Client: The target is an SRPBCC family protein from Actinomycetota: MAGGAVDFAVPAEAAYDFLVDPTQRPRWQSSLRAVELRDGWEPGDPVEAGLRWVDVTWPGLRPRMTLTRAERPGLWAESGEWGAFSADLTLTFTPRAAGCRVLADFEVRAAGRWSPLGRVATVAGVRPVLADLRRAARILGAA

The starting nanobody, numbered sequentially, is: EVQLVESGGGLVQAGGSLRLSCVASGITLSKNNMAWYRQPPGNERDWVATIHATFTSYADSVKGRFTVSRDNAKNTLYLQMNSLEPEDTATYYCWDNHQEIWGQGTLVTVSS

Predicted complex (target, then binder):
């Protein structure tokens, strides 16, 4: 498990709604070119656990994504799978007087003999994950 | 000089509608970082809605009844308020997150 916190200058509800929406992901996740929606979900529909989509990365990798928890506005979690790799991201939202603090918990795992690469990817992913969250905070707020 | 000026408030019966406007001067209204807040009598300011580009978000208490929108040609932010309830009585403020400035407010009173 690895992670960190980022302050947002908007209420937890606004931060949650932005970050959980798969159609907004390419705006703040620098590795993503696009997302491909599944199961007929459209922007404006409720975002609930079990929602699936595919992230489309700039190199062309296509992890399958699932929203695993959706407890607005305090917590959401997702899992992604690509080949022998899986990843989990949990965001926890704590209200503050002038916004909220978003805590990220992140882990990458790899199957079998690839297991050490999962641990390396977890450590190496901390900075990019936090950088993406700071980008979201800039989009939504004055920071 | 940068200013936000709200208008459109007034007295309305429960179940009625109002449209609030926030006109920006001295800046080009940002597509990404505008919000509405409200301050009920004797209470703190509460967030109502946020708009940026294609994204909108609402407080639970107003979702489905209020709609935030923006007309960049008129440099104006709107809040359409439908199905108003007495609990919606407040002074409504426009907020620009980039400039970190508030408007002067417009009073909405909802009578039952």
């Amino acid at each position: 498990m690895a992670g960190g916190a980022v302050d947002f200058a908007v209420p937890a509800e606004a931060a949650y709604d932005f970050l959980v929406d798969p159609t907004q992901r390419p705006r703040w996740q620098s590795s993503l070119r696009a997302v491909e929606l599944r199961d007929g979900w459209e922007p404006g529909d409720p975002v609930e656990a079990g929602l699936r989509w595919v992230d489309v990365t700039w190199p062309g990798l296509r992890p399958r994504m699932t929203l695993t928890r959706a407890e607005r506005p305090g917590l959401w979690a997702e899992s992604g799978e690509w080949g022998a790799f899986s990843a989990d991201l949990t965001l926890t939202f704590t209200p503050r007087a002038a916004g909220c603090r978003v805590l990220a918990d992140f882990e990458v795992r790899a199957a079998g003999r690839w297991s050490p690469l999962g641990r390396v990817a977890t450590v190496a992913g901390v900075r990019p994950v936090l950088a993406d969250l700071r980008r979201a905070a800039r989009i939504l707020g004055a920071a | 000089e940068v200013q936000l000026v709200e208008s459109g408030g007034g007295l309305v019966q429960a179940g009625g509608s109002l449209r609030l406007s926030c006109v920006a001067s001295g800046i080009t209204l940002s597509k990404n970082n505008m919000a509405w807040y409200r301050q009920p009598p004797g209470n703190e300011r509460d967030w109502v809605a946020t708009i940026h580009a294609t994204f909108t978000s609402y407080a639970d208490s107003v979702k489905g009844r209020f709609t935030v929108s923006r007309d960049n040609a008129k440099n104006t932010l709107y809040l359409q308020m439908n199905s108003l309830e007495p609990e919606d009585t407040a002074t409504y403020y426009c907020w620009d997150n980039h400039q970190e400035i508030w408007g002067q407010g417009t009073l909405v009173t909802v009578s039952s």

Consultant: Every structure and outcome here is a prediction; none is measured.

Client: The first design makes T28I and N33V in CDR1. Thr28 has no steady contact, while Asn33 grazes target Ile139, Leu140 and Gly141. Does this weaken or strengthen association?

Consultant: It greatly weakens predicted association. No reliable pose emerges, so contacts cannot explain why. The starting design remains the incumbent.

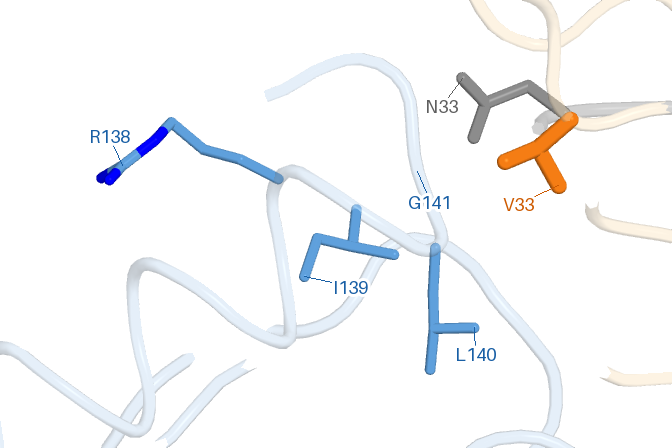
N33V overlaid on the earlier pose near target Leu140, with old side chains gray, new ones orange and target residues blue. In every panel, a dashed line is a polar contact in that particular model; the text counts only contacts that most of the models share.

Client: Any binding benefit from N33V with H52L? His52, in CDR2, hydrogen-bonds to target Arg27.

Consultant: Yes, a large predicted benefit, and this becomes the incumbent. Val33 packs against target Leu140, and Leu52 against Ile139. Greasy side chains probably suit this hydrophobic patch, though Val33 evidently doesn't suffice in every combination.

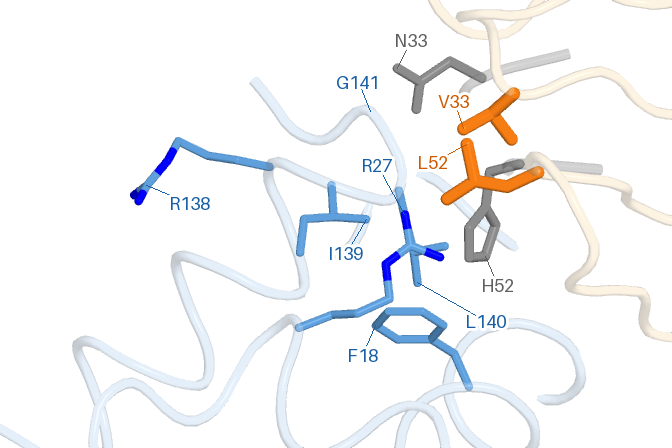
N33V and H52L with target Arg27, Ile139 and Leu140.

Client: Are L52I and F55I neutral? Leu52 touches target Ile139; Phe55, also in CDR2, rests on Asp17, Phe18 and Gln24.

Consultant: No, they're predicted to be very detrimental, leaving no dependable pose. Losing the broad aromatic ring may matter, but neither edit is isolated.

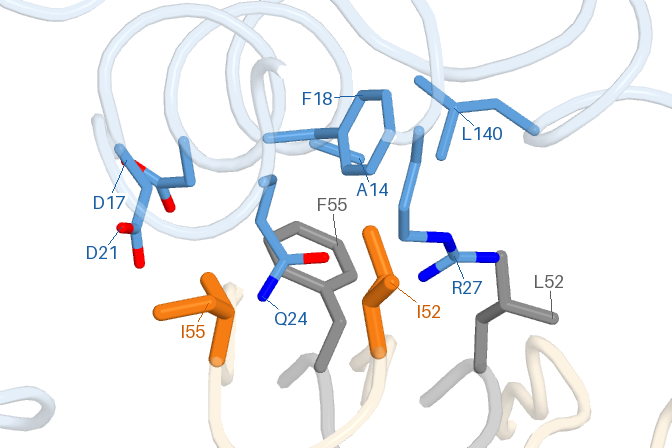
F55I and L52I with target Asp17, Phe18 and Gln24.

Client: Would you expect A53D and H98N to help engagement? Ala53 in CDR2 has no steady contact; His98 in CDR3 brushes target Ile139 and Gly141.

Consultant: Yes, they should help, and both join the incumbent. Asp53 just reaches target Arg27, while Asn98 skims Gly141 and Ala142. Opposite charges may help at Arg27, though such light contacts explain little.

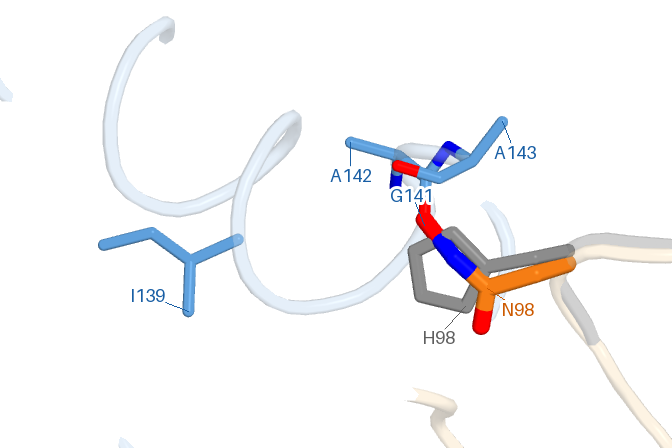
H98N with target Ile139, Gly141 and Ala142.

Client: Tell me plainly whether T28I with N97V helps or harms. Thr28 still lacks contacts; Asn97 in CDR3 hydrogen-bonds to target Leu140's backbone.

Consultant: It helps predicted binding, so both are kept. Val97 nestles against target Ala9, Val10 and Gly141, and binder Asp53 now forms a salt bridge with Arg27. Ile28 makes no steady contact, so nonpolar packing by Val97 seems the likelier contributor.

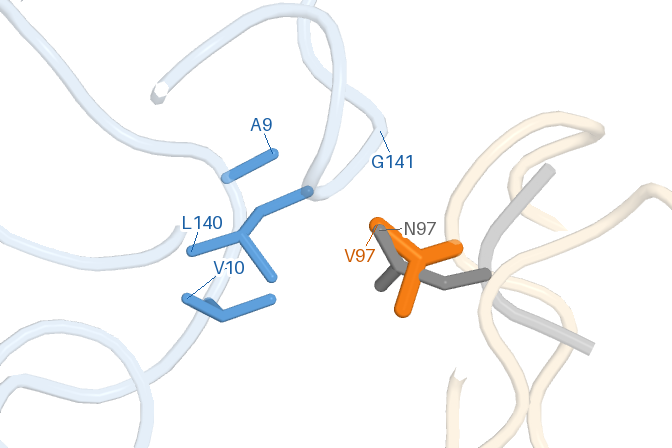
N97V with target Ala9, Val10 and Gly141.

Client: Do D53Y and V97M, replacing that salt bridge and that packing residue, tend to improve or spoil binding?

Consultant: They spoil it badly in the prediction. Tyr53 leans on target Arg27 without pairing charges, Met97 keeps Ala9 and Val10 but misses Gly141, and binder Thr50 loses target Ala14. The bulkier pair may disturb the fit.

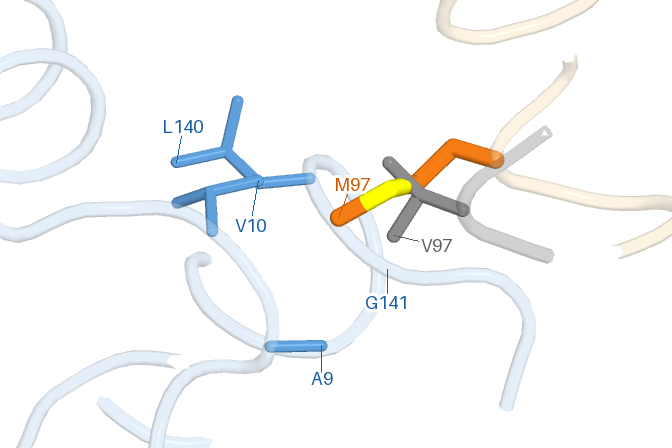
V97M with target Ala9, Val10 and Gly141.

Client: Asp53 pairs with target Arg27; Ser57 in CDR2 packs against Ala14 and Asp17, hydrogen-bonding to the latter. Do D53Q and S57G weaken or strengthen association?

Consultant: They sharply weaken predicted association, and no pose is trustworthy. Removing both a charge and a hydroxyl plausibly costs two polar anchors.

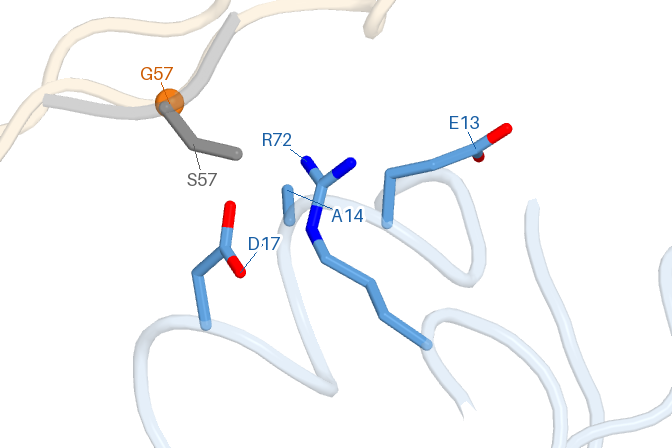
S57G with target Ala14 and Asp17.

Client: Any benefit from F55Y and S57R? Both original residues touch target Asp17, and Phe55 also meets Phe18.

Consultant: None. They're a major predicted liability, with no settled pose. Arginine could in principle pair with Asp17, but may be too long for serine's place.

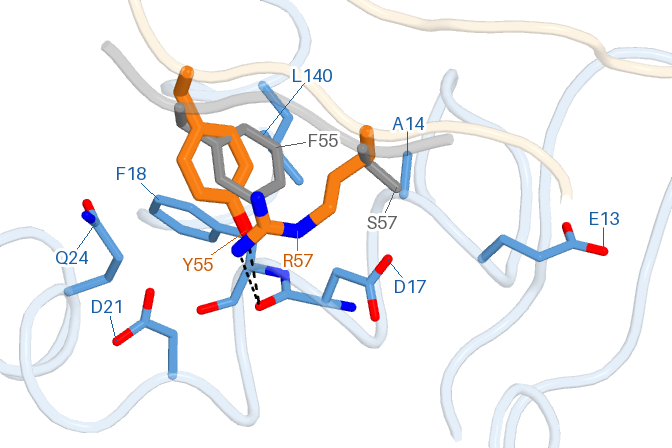
S57R and F55Y with target Ala14, Asp17 and Phe18.

Client: Is F55Y with Y58N neutral? Tyr58, in CDR2, hydrogen-bonds through its backbone to target Arg72.

Consultant: No, it's strongly detrimental as modelled, again without a credible pose. Both Tyr55 designs fare poorly, suggesting the added hydroxyl is unwelcome, though each carries another edit.

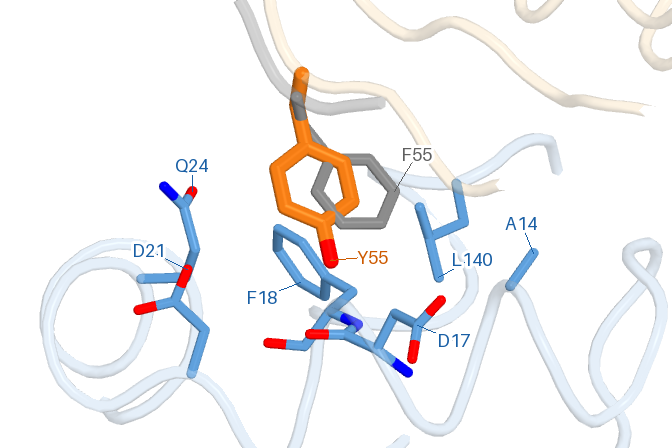
F55Y with target Asp17, Phe18 and Gln24.

Client: Would you expect L52V and Q99N to help? Leu52 rests on target Ile139; Gln99 in CDR3 has no steady partner.

Consultant: No, predicted engagement seems unaffected, so the incumbent stays. Val52 only grazes target Ile139 and Leu140, and Asn99 remains unengaged. New packing may compensate: binder Val33 on target Gly141, Trp47 on Ala14 and Phe55 on Gln24.

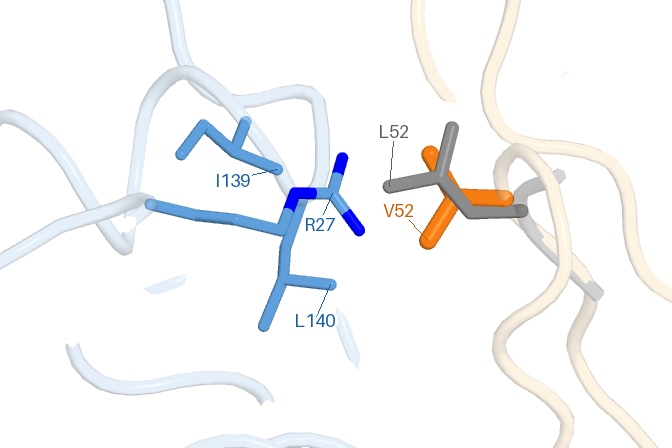
L52V with target Ile139 and Leu140.

Client: Plainly, do V33R and L52G help or harm? The original pair covers target Leu140 and Ile139.

Consultant: They harm predicted binding severely, with no convincing pose. Putting a charge beside that hydrophobic patch while removing leucine's side chain probably undoes the packing.

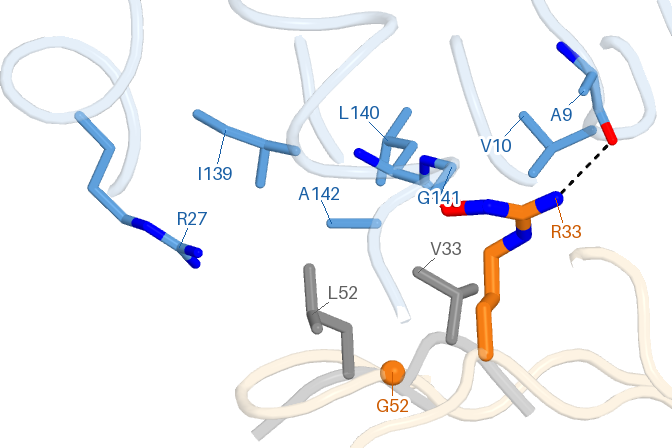
V33R and L52G with target Ile139, Leu140 and Gly141.

Client: Does L52T with S57R improve or spoil binding? These replace the contacts with target Ile139, Ala14 and Asp17.

Consultant: It's predicted to spoil it considerably, and the pose is unresolved. Arg57 is again suspect, though a polar threonine facing Ile139 could contribute.

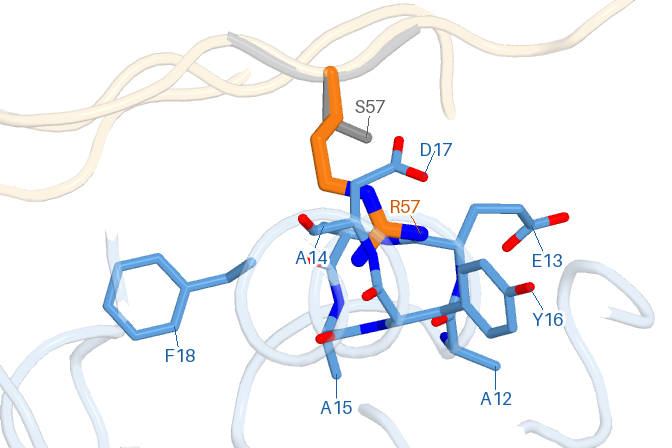
S57R overlaid on the earlier pose near target Ala14 and Asp17.

Client: Thr50 in CDR2 touches target Ala14, and Tyr58's backbone bonds to Arg72. Do T50W and Y58R weaken or strengthen association?

Consultant: They weaken it greatly in the prediction, yielding no reliable pose. Tryptophan may crowd Ala14, and the new arginine might repel Arg72.

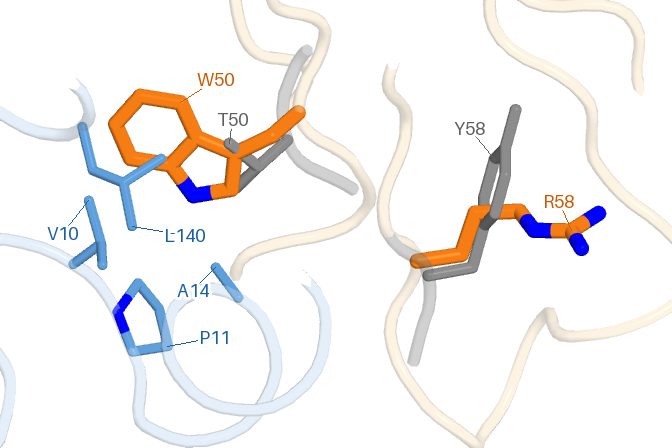
T50W and Y58R with target Pro11, Ala14 and Leu140.

Client: Any benefit from T50V and V97H? Thr50 meets target Ala14; Val97 meets Ala9, Val10 and Gly141.

Consultant: None, they're a predicted liability. Val50 hardly reaches Ala14, although binder Trp47 picks it up, and His97 retains only Val10. A polar ring probably fits that site less well than valine.

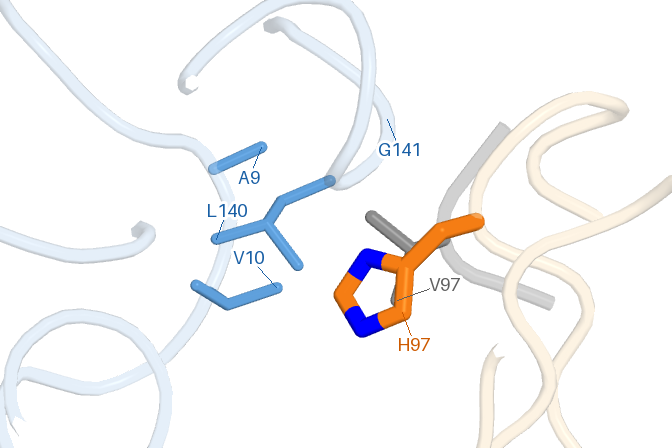
V97H with target Ala9, Val10 and Gly141.

Client: Are L52F and D53G neutral, given the original contacts with target Ile139 and Arg27?

Consultant: No, they're heavily detrimental to predicted binding. Phe52 touches both, but Gly53 holds nothing. Binder Thr50 loses target Ala14 as Trp47 gains it, and Val97 loses Ala9. The larger ring may shift the binder.

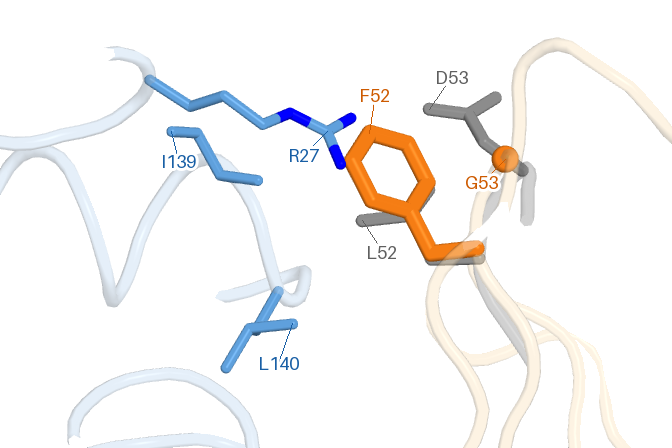
L52F and D53G with target Arg27 and Ile139.

Client: Would you expect L52A and E100K to help? Leu52 packs against target Ile139; Glu100 in CDR3 now has no steady contact.

Consultant: No, engagement is predicted to stay about level, and the incumbent stands. Ala52 skims target Ile139 and Leu140, Lys100 stays unengaged, and binder Asp53 loses its salt bridge. Binder Val33 gains target Gly141 and Trp47 gains Ala14, perhaps offsetting the losses.

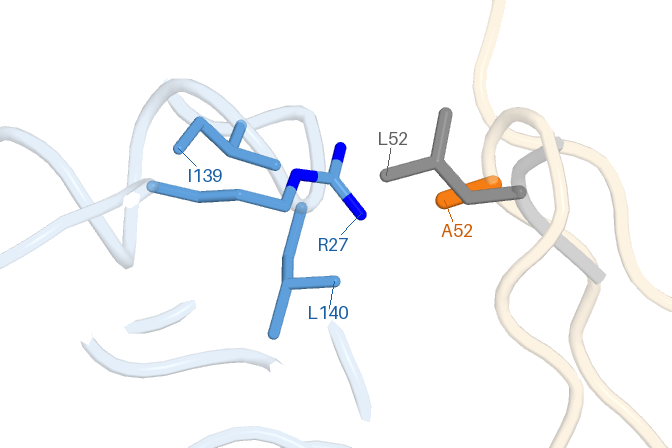
L52A with target Arg27, Ile139 and Leu140.

Client: Tell me whether D53W and N98H help or harm. Asp53 pairs with target Arg27; Asn98 brushes Gly141.

Consultant: They harm predicted binding. Trp53 lies against target Arg27 and Ile139, and His98 against Gly141. The extra packing apparently doesn't replace a small, oppositely charged neighbor for Arg27, though either edit could be responsible.

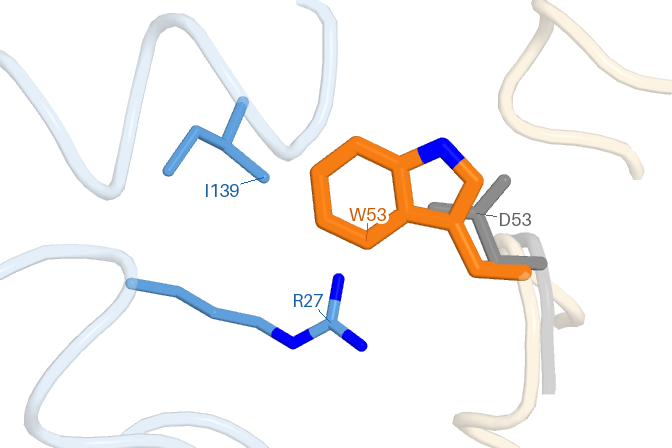
D53W with target Arg27 and Ile139.

Client: Do L52M and V97L improve or spoil binding? Leu52 contacts target Ile139; Val97 contacts Ala9, Val10 and Gly141.

Consultant: They tend to spoil predicted binding. Met52 reaches target Phe18, Arg27 and Ile139, but Leu97 misses Val10 and binder Thr50 loses Ala14. Longer side chains may prevent close seating.

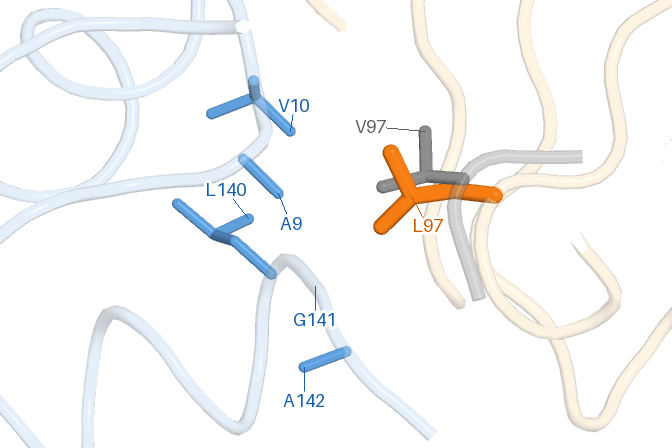
V97L with target Ala9, Val10 and Gly141.

Client: Which design is best overall?

Consultant: The incumbent carrying T28I, N33V, H52L, A53D, N97V and H98N. It has a confidently modelled interface and is predicted to bind far better than the start: EVQLVESGGGLVQAGGSLRLSCVASGIILSKNVMAWYRQPPGNERDWVATILDTFTSYADSVKGRFTVSRDNAKNTLYLQMNSLEPEDTATYYCWDVNQEIWGQGTLVTVSS

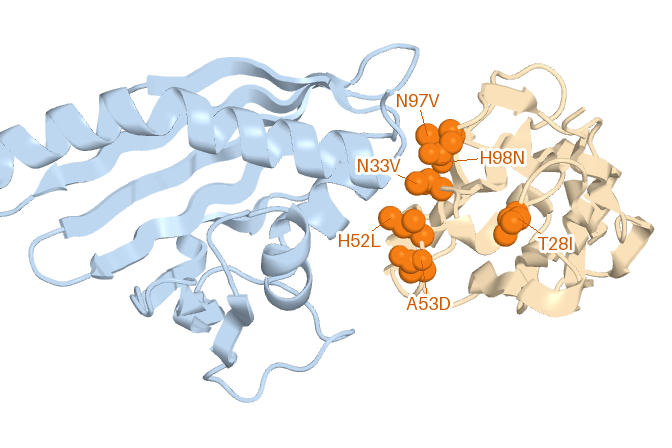
The final complex, target pale blue and binder pale orange, with changed side chains as orange spheres.

Client: What does this target want from a binder?

Consultant: The predictions favor modest nonpolar side chains: Val33 on target Leu140, Leu52 on Ile139, and Val97 against Ala9, Val10 and Gly141. Position 52 can also accommodate valine or alanine. They favor keeping Phe55 on target Asp17 and Phe18, Trp47 on Pro11 and Glu13, and small Thr50 on Ala14.

For polar contacts, they favor Ser57 bonding to target Asp17 and Asp53 facing Arg27, although that salt bridge isn't indispensable. Target Arg72 engages binder Asp60 and Tyr58's backbone, despite the like charge of binder Lys63 nearby.

They disfavor extra bulk at binder positions 50, 52, 53 and 97, arginine at 33, 57 or 58, and replacing Phe55. Since all edits come in pairs, these individual preferences are inferences.